# Nanobody substitutions against a Terriglobales ABM domain

The binder covers a mostly helical patch, bordered by loops and a strand, on an ABM domain-containing protein from Terriglobales. All structures and binding changes here are computed, and none has been confirmed by measurement.

Target sequence: MFVLHVELKVKTGLQQALENTYREVFVPAISPQPGFQSANLLRPVEDGADYRLTLVFDNQSLQQAWVATDVHQQVWPQVESQCVGFSAIGYNTV

Starting nanobody: QVQLQESGGGLVQAGGSLRLSCAASGSVSSNGTMGWYRQAPGKQREFVAISYLGKAYYAGSVKGRFTISRDNAKNTVYLQMNSLEPEDTAVYYCNVEQGSDNYWGQGTQVTVSA

Predicted starting complex, target first:
Amino acid sequence: MFVLHVELKVKTGLQQALENTYREVFVPAISPQPGFQSANLLRPVEDGADYRLTLVFDNQSLQQAWVATDVHQQVWPQVESQCVGFSAIGYNTV
Amino acid sequence: QVQLQESGGGLVQAGGSLRLSCAASGSVSSNGTMGWYRQAPGKQREFVAISYLGKAYYAGSVKGRFTISRDNAKNTVYLQMNSLEPEDTAVYYCNVEQGSDNYWGQGTQVTVSA
């Protein structure tokens, strides 16, 4: 499987808004995507640390197909606007 | 191991058509993806189209103009490219992804002149 780790640098005071956007906007949008397996938004235990969004797809090409959708173009900016920045690293399971 | 060989690239005028082919040698899983990516000069490689579980998926920039098809008996994937625009100029790469295995062809040049 393909696993994407997205580190989210959330704007101060927008942590709950990010969690709401994740549950109410992002999850409904990604859930029916072909090859989608799971999503988790991880709240850091340590104050000031970044959030992490973990996405699992059957393979990397199916994640790329998701990024290319009109739906992704509509919902990702809503997540991004609550962050000062983000970064992503992809992995394949062994 | 899967080895991929693309063919069908070339020079075409805007509004024209090309058909790319990619023959796979070796075993290709029915649950894998077969598809196409492209890379224009100075840009990152971008998704174009995939065939997955009997369905086709496209990048927004090519939807309605490009058609992917798959011949499982020949282990071959095709990309029919219609209404070509200069912005479609790129090296087109065939891709097979199955489990954690990721296979790429050598690429075929497509050039669309104004």

Numbering runs sequentially along each chain, without an antibody scheme. Each round makes one substitution in the parent, the best design so far, and is judged against it.

## Round 1: Y52T

Q: What would you expect Y52T to do to binding strength?

A: Probably weaken it greatly. In CDR2, Y52 packs against target P34 and L62 and hydrogen-bonds to D58. With threonine, no reliable bound structure emerges, perhaps because it is too short to do both jobs.

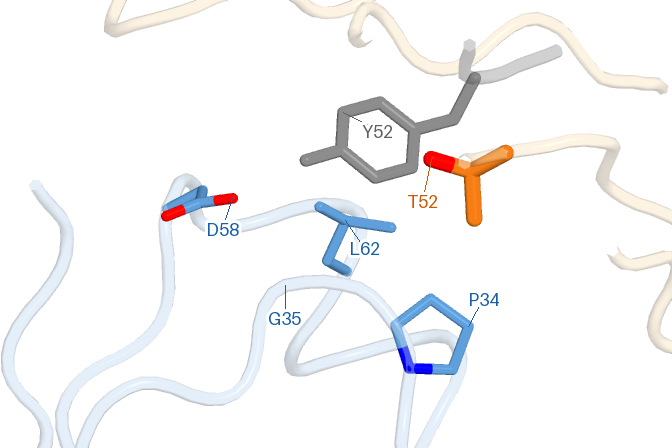
Y52T beside target P34, G35, D58 and L62, with the old side chain gray, the new one orange and target residues blue. Dashes in these pictures mark polar contacts in a single prediction; only those that persist from model to model count as bonds in the text.

## Round 2: A59R

Q: How does A59R alter recognition of the target?

A: Predicted recognition improves, and this becomes the parent. The CDR2 alanine only grazes target A68, whereas the longer arginine packs against it. Binder G60 also gains a backbone-to-backbone hydrogen bond with A68, and binder Y37 now rests against target Q64.

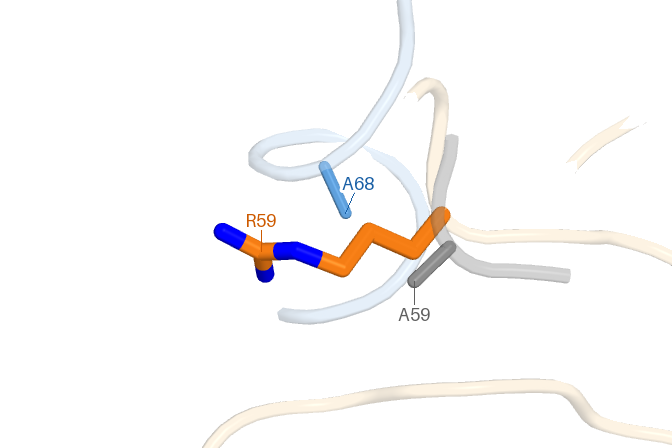
A59R beside target A68.

## Round 3: E97H

Q: Does E97H leave affinity intact?

A: No, predicted affinity drops sharply. In CDR3, E97 packs against target N59 and Q60 and hydrogen-bonds to N59, S61 and the backbone of Q60 and S61. Histidine leaves the binding mode uncertain; its ring probably cannot reproduce the carboxylate's bonds.

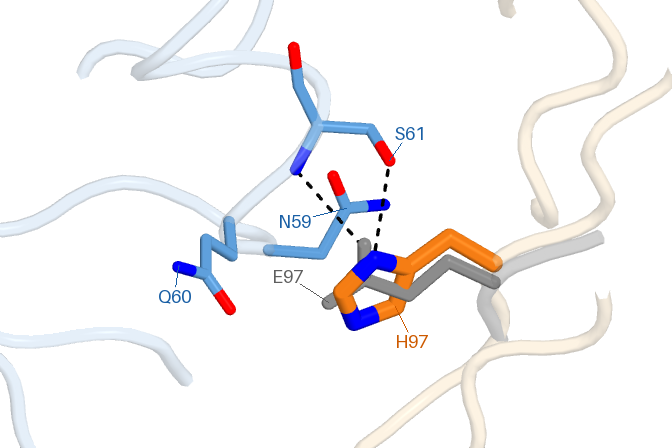
E97H beside target N59, Q60 and S61.

## Round 4: E97D

Q: Is E97D worth pursuing?

A: Not for binding, which is predicted to be about unchanged, so E97 stays. Aspartate keeps the hydrogen bonds and packs against target N59 and S61 instead of N59 and Q60, while binder S100 loses touch with target N92. The carboxylate seems to matter more than side-chain length.

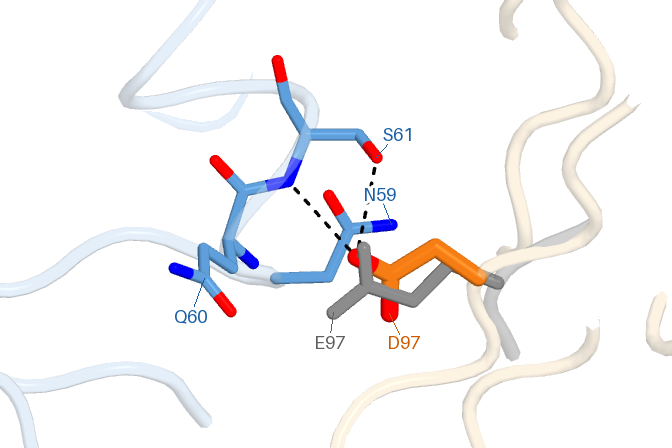
E97D beside target N59, Q60 and S61.

## Round 5: S100L

Q: Does the S100L variant bind less well than the parent?

A: No, it is predicted to bind better and is carried forward. Both residues at this CDR3 position pack against N92 in a target strand. No new partner explains the gain, though leucine may bury more surface there.

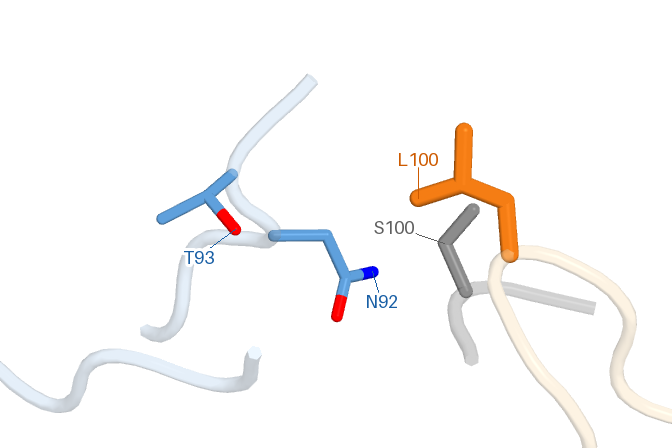
S100L beside target N92 and T93.

## Round 6: I50L

Q: Give a verdict on I50L: tighter, looser or the same?

A: Tighter, as modelled, and it becomes the parent. In the outgoing parent, I50 of CDR2 packs only against target S61, while leucine also reaches L62. Branching farther from the backbone may suit this hydrophobic neighbour better.

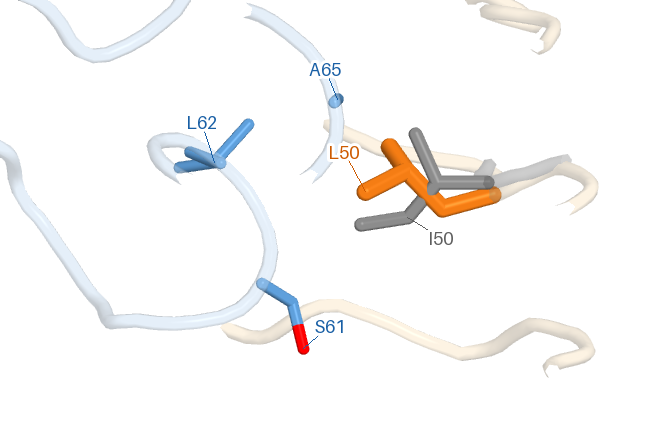
I50L beside target S61, L62 and A65.

## Round 7: S30T

Q: What, if anything, should S30T do to binding strength?

A: Probably next to nothing, so S30 stays. Neither residue at this CDR1 position makes a lasting contact with the target, leaving the extra methyl group little to act on.

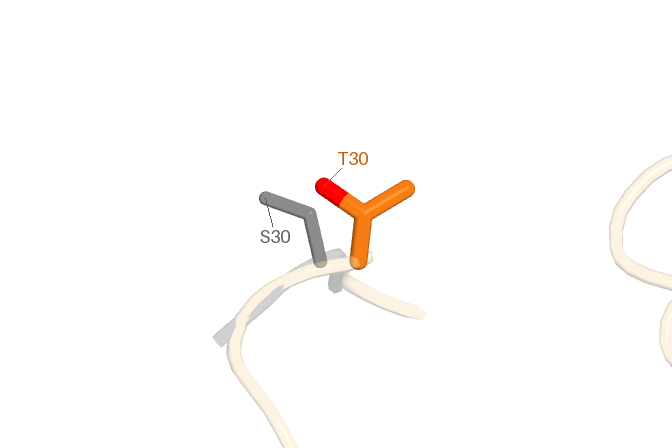
S30T, with no target residue close enough to be drawn.

## Round 8: N95S

Q: How does N95S affect recognition?

A: Predicted recognition worsens greatly. N95, at the base of CDR3, hydrogen-bonds to target S61. The serine variant cannot be placed reliably on the target; although polar, serine may be too short to make that bond.

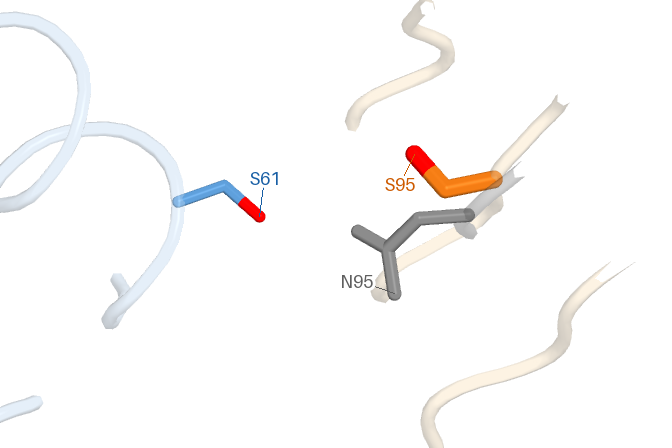
N95S beside target S61.

## Round 9: R59Y

Q: Is affinity preserved with R59Y?

A: No, computed affinity falls a long way. Tyrosine packs against target A68 just as arginine does, so the contacts do not explain the loss.

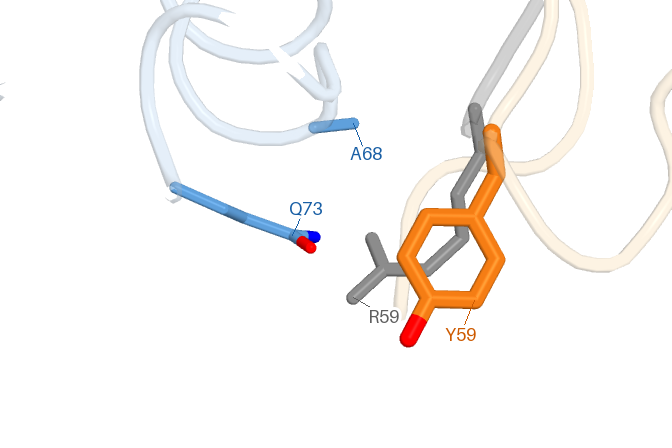
R59Y beside target A68 and Q73.

## Round 10: T33H

Q: Is T33H worth taking further?

A: No, it is expected to bind far worse. In CDR1, T33 hydrogen-bonds to target N59 and packs against L62. Histidine yields no trustworthy complex, possibly because its ring crowds a space that fits threonine.

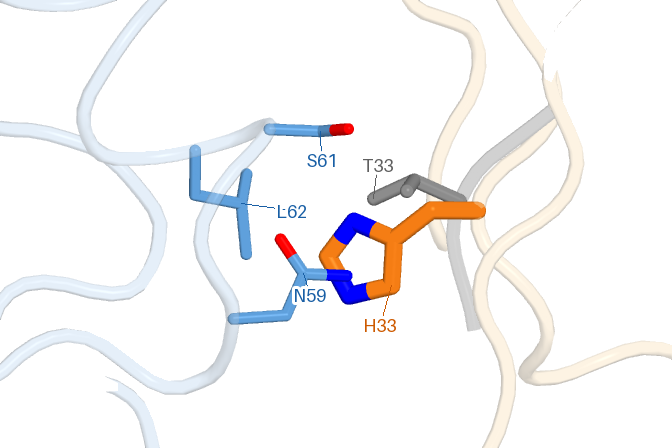
T33H laid onto the parent's pose, beside target N59, S61 and L62.

## Round 11: L50Y

Q: Does L50Y bind less well than the parent?

A: Yes, far less well in the prediction. L50 lies against target S61 and L62, but with tyrosine the binding mode is unresolved. The large, rigid ring probably does not fit.

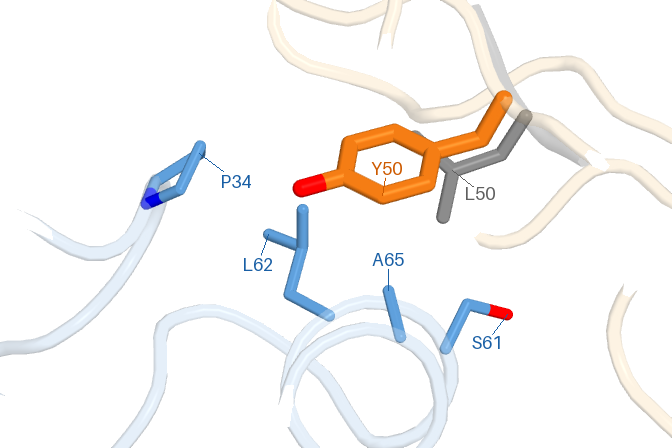
L50Y beside target P34, S61, L62 and A65.

## Round 12: T33R

Q: Tighter, looser or the same with T33R?

A: Much looser, by prediction. No dependable complex emerges to replace threonine's contacts with target N59 and L62. Arginine, like histidine, can form hydrogen bonds but is much larger, which suggests limited room.

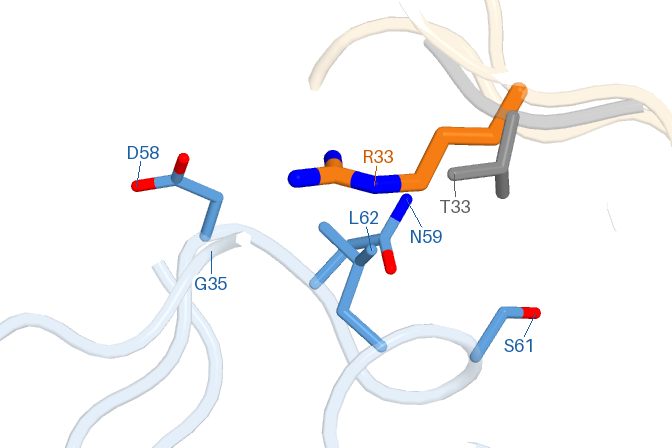
T33R laid onto the parent's pose, beside target G35, D58, N59, S61 and L62.

## Round 13: L50N

Q: What effect on binding would you expect from L50N?

A: Probably a severe weakening. Leucine's packing against target S61 and L62 gives way to an uncertain placement. Asparagine has a similar shape but is polar, so the site appears to need hydrophobicity as well as fit.

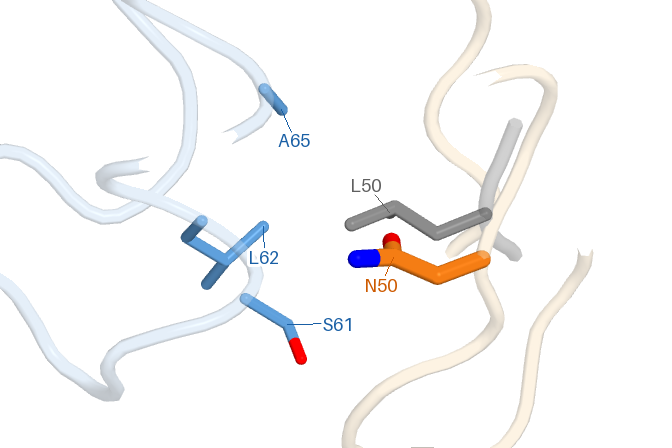
L50N beside target S61, L62 and A65.

## Round 14: E97R

Q: What does E97R do to recognition?

A: Modelled recognition becomes far worse. Glutamate hydrogen-bonds to target S61 and the backbone of Q60 and S61, while arginine gives no credible bound arrangement. Backbone NH groups at a helix's start favor acceptors, and arginine's side chain is a positively charged donor, a likely mismatch.

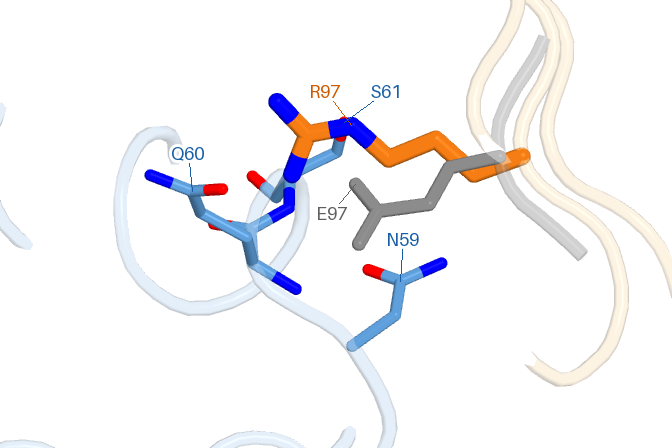
E97R laid onto the parent's pose, beside target N59, Q60 and S61.

## Round 15: R59W

Q: Does affinity hold up with R59W?

A: No, predicted affinity drops steeply. Tryptophan adds target V67 to the A68 contact, binder K63 forms a salt bridge with target D70, and binder Y57 shifts from target P34 to A65. However, binder Y52 and G60 lose their hydrogen bonds to target D58 and A68, respectively. The bulky ring may displace CDR2 at a cost the new contacts cannot repay.

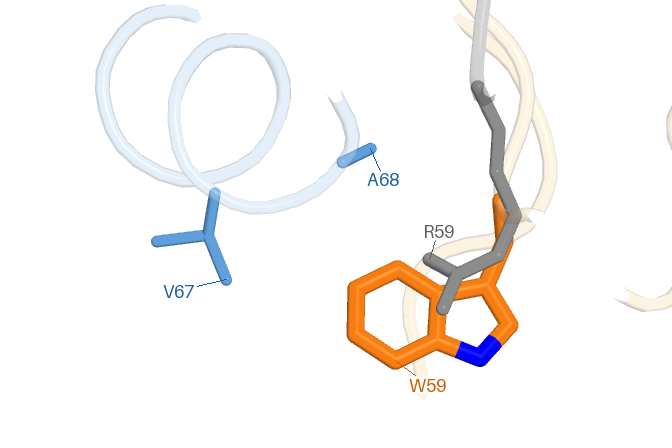
R59W beside target V67 and A68.

## Round 16: R59P

Q: Is R59P worth pursuing for binding?

A: No, its predicted binding is far worse. Proline only brushes target A68, and binder G60 loses its backbone bond there. Binder Y37 gains a hydrogen bond to target Q64, but binder F47 and L100 lose their packing on target Q64 and N92, respectively. Proline's constrained backbone may shift how the nanobody sits.

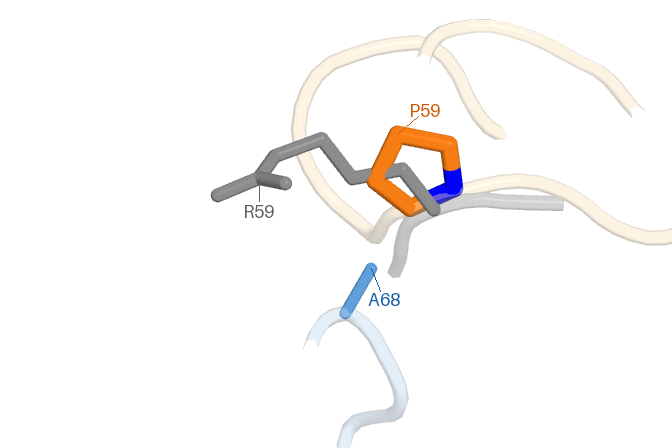
R59P beside target A68.

## Round 17: N95L

Q: Does N95L bind less well than the parent?

A: Yes, it is expected to bind far less well. Leucine cannot make asparagine's hydrogen bond to target S61, and no convincing complex emerges. Together with serine, this suggests a need for both polarity and reach.

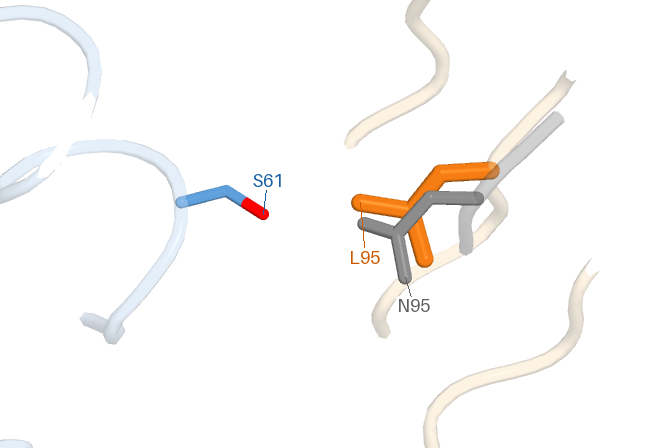
N95L beside target S61.

## Round 18: R59A

Q: What is the verdict on R59A: tighter, looser or the same?

A: Looser, as computed, so R59 stays. Restoring alanine reduces the packing on target A68 to a glancing touch, consistent with round 2. The loss is smaller than with tyrosine, tryptophan or proline.

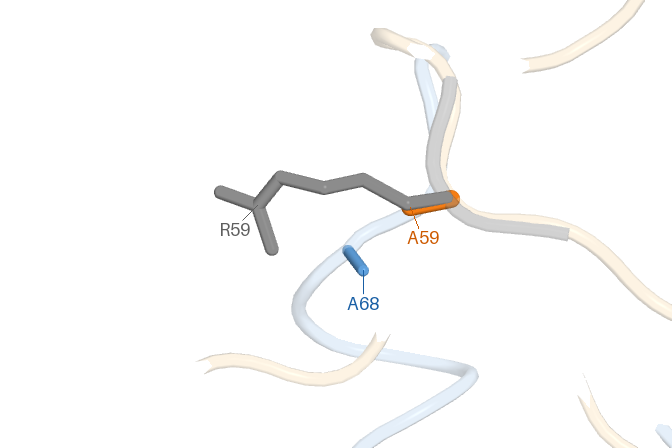
R59A beside target A68.

## The resulting design

The best design carries A59R+S100L+I50L. It is predicted to bind far better than the starting nanobody, and its interface is modelled with confidence.

Final sequence: QVQLQESGGGLVQAGGSLRLSCAASGSVSSNGTMGWYRQAPGKQREFVALSYLGKAYYRGSVKGRFTISRDNAKNTVYLQMNSLEPEDTAVYYCNVEQGLDNYWGQGTQVTVSA

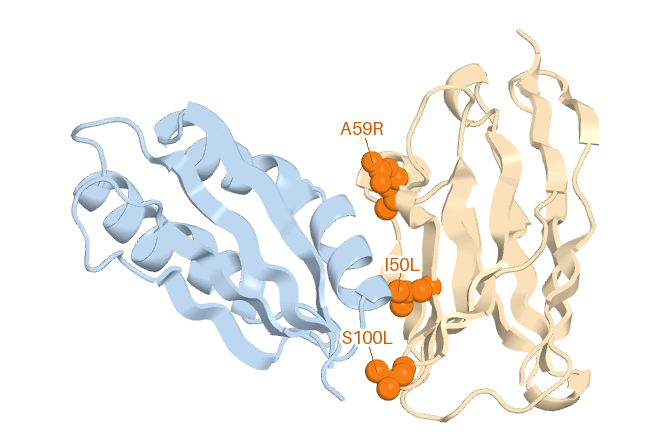
The final complex, with the target pale blue, the binder pale orange and side chains that differ from the start as orange spheres.

## What this target wants from a binder

The predictions favor a polar core around target N59, Q60 and S61. It is served by a carboxylate at binder 97 (glutamate or aspartate), asparagine at 95 and a compact threonine at 33. Binder Y52 links target P34, G35, L62 and D58, apparently needing its long aromatic side chain. Binder Y37, F47 and Y57 also make contact, but are never varied.

Around that core, the predictions favor leucine at binder 50 against target S61 and L62, leucine at 100 against target N92, and arginine at 59 against target A68. They disfavor histidine or arginine at 33 and 97, threonine at 52, serine or leucine at 95, and tyrosine or asparagine at 50. At 59, aromatic rings and proline fare worst, and alanine also falls short of arginine.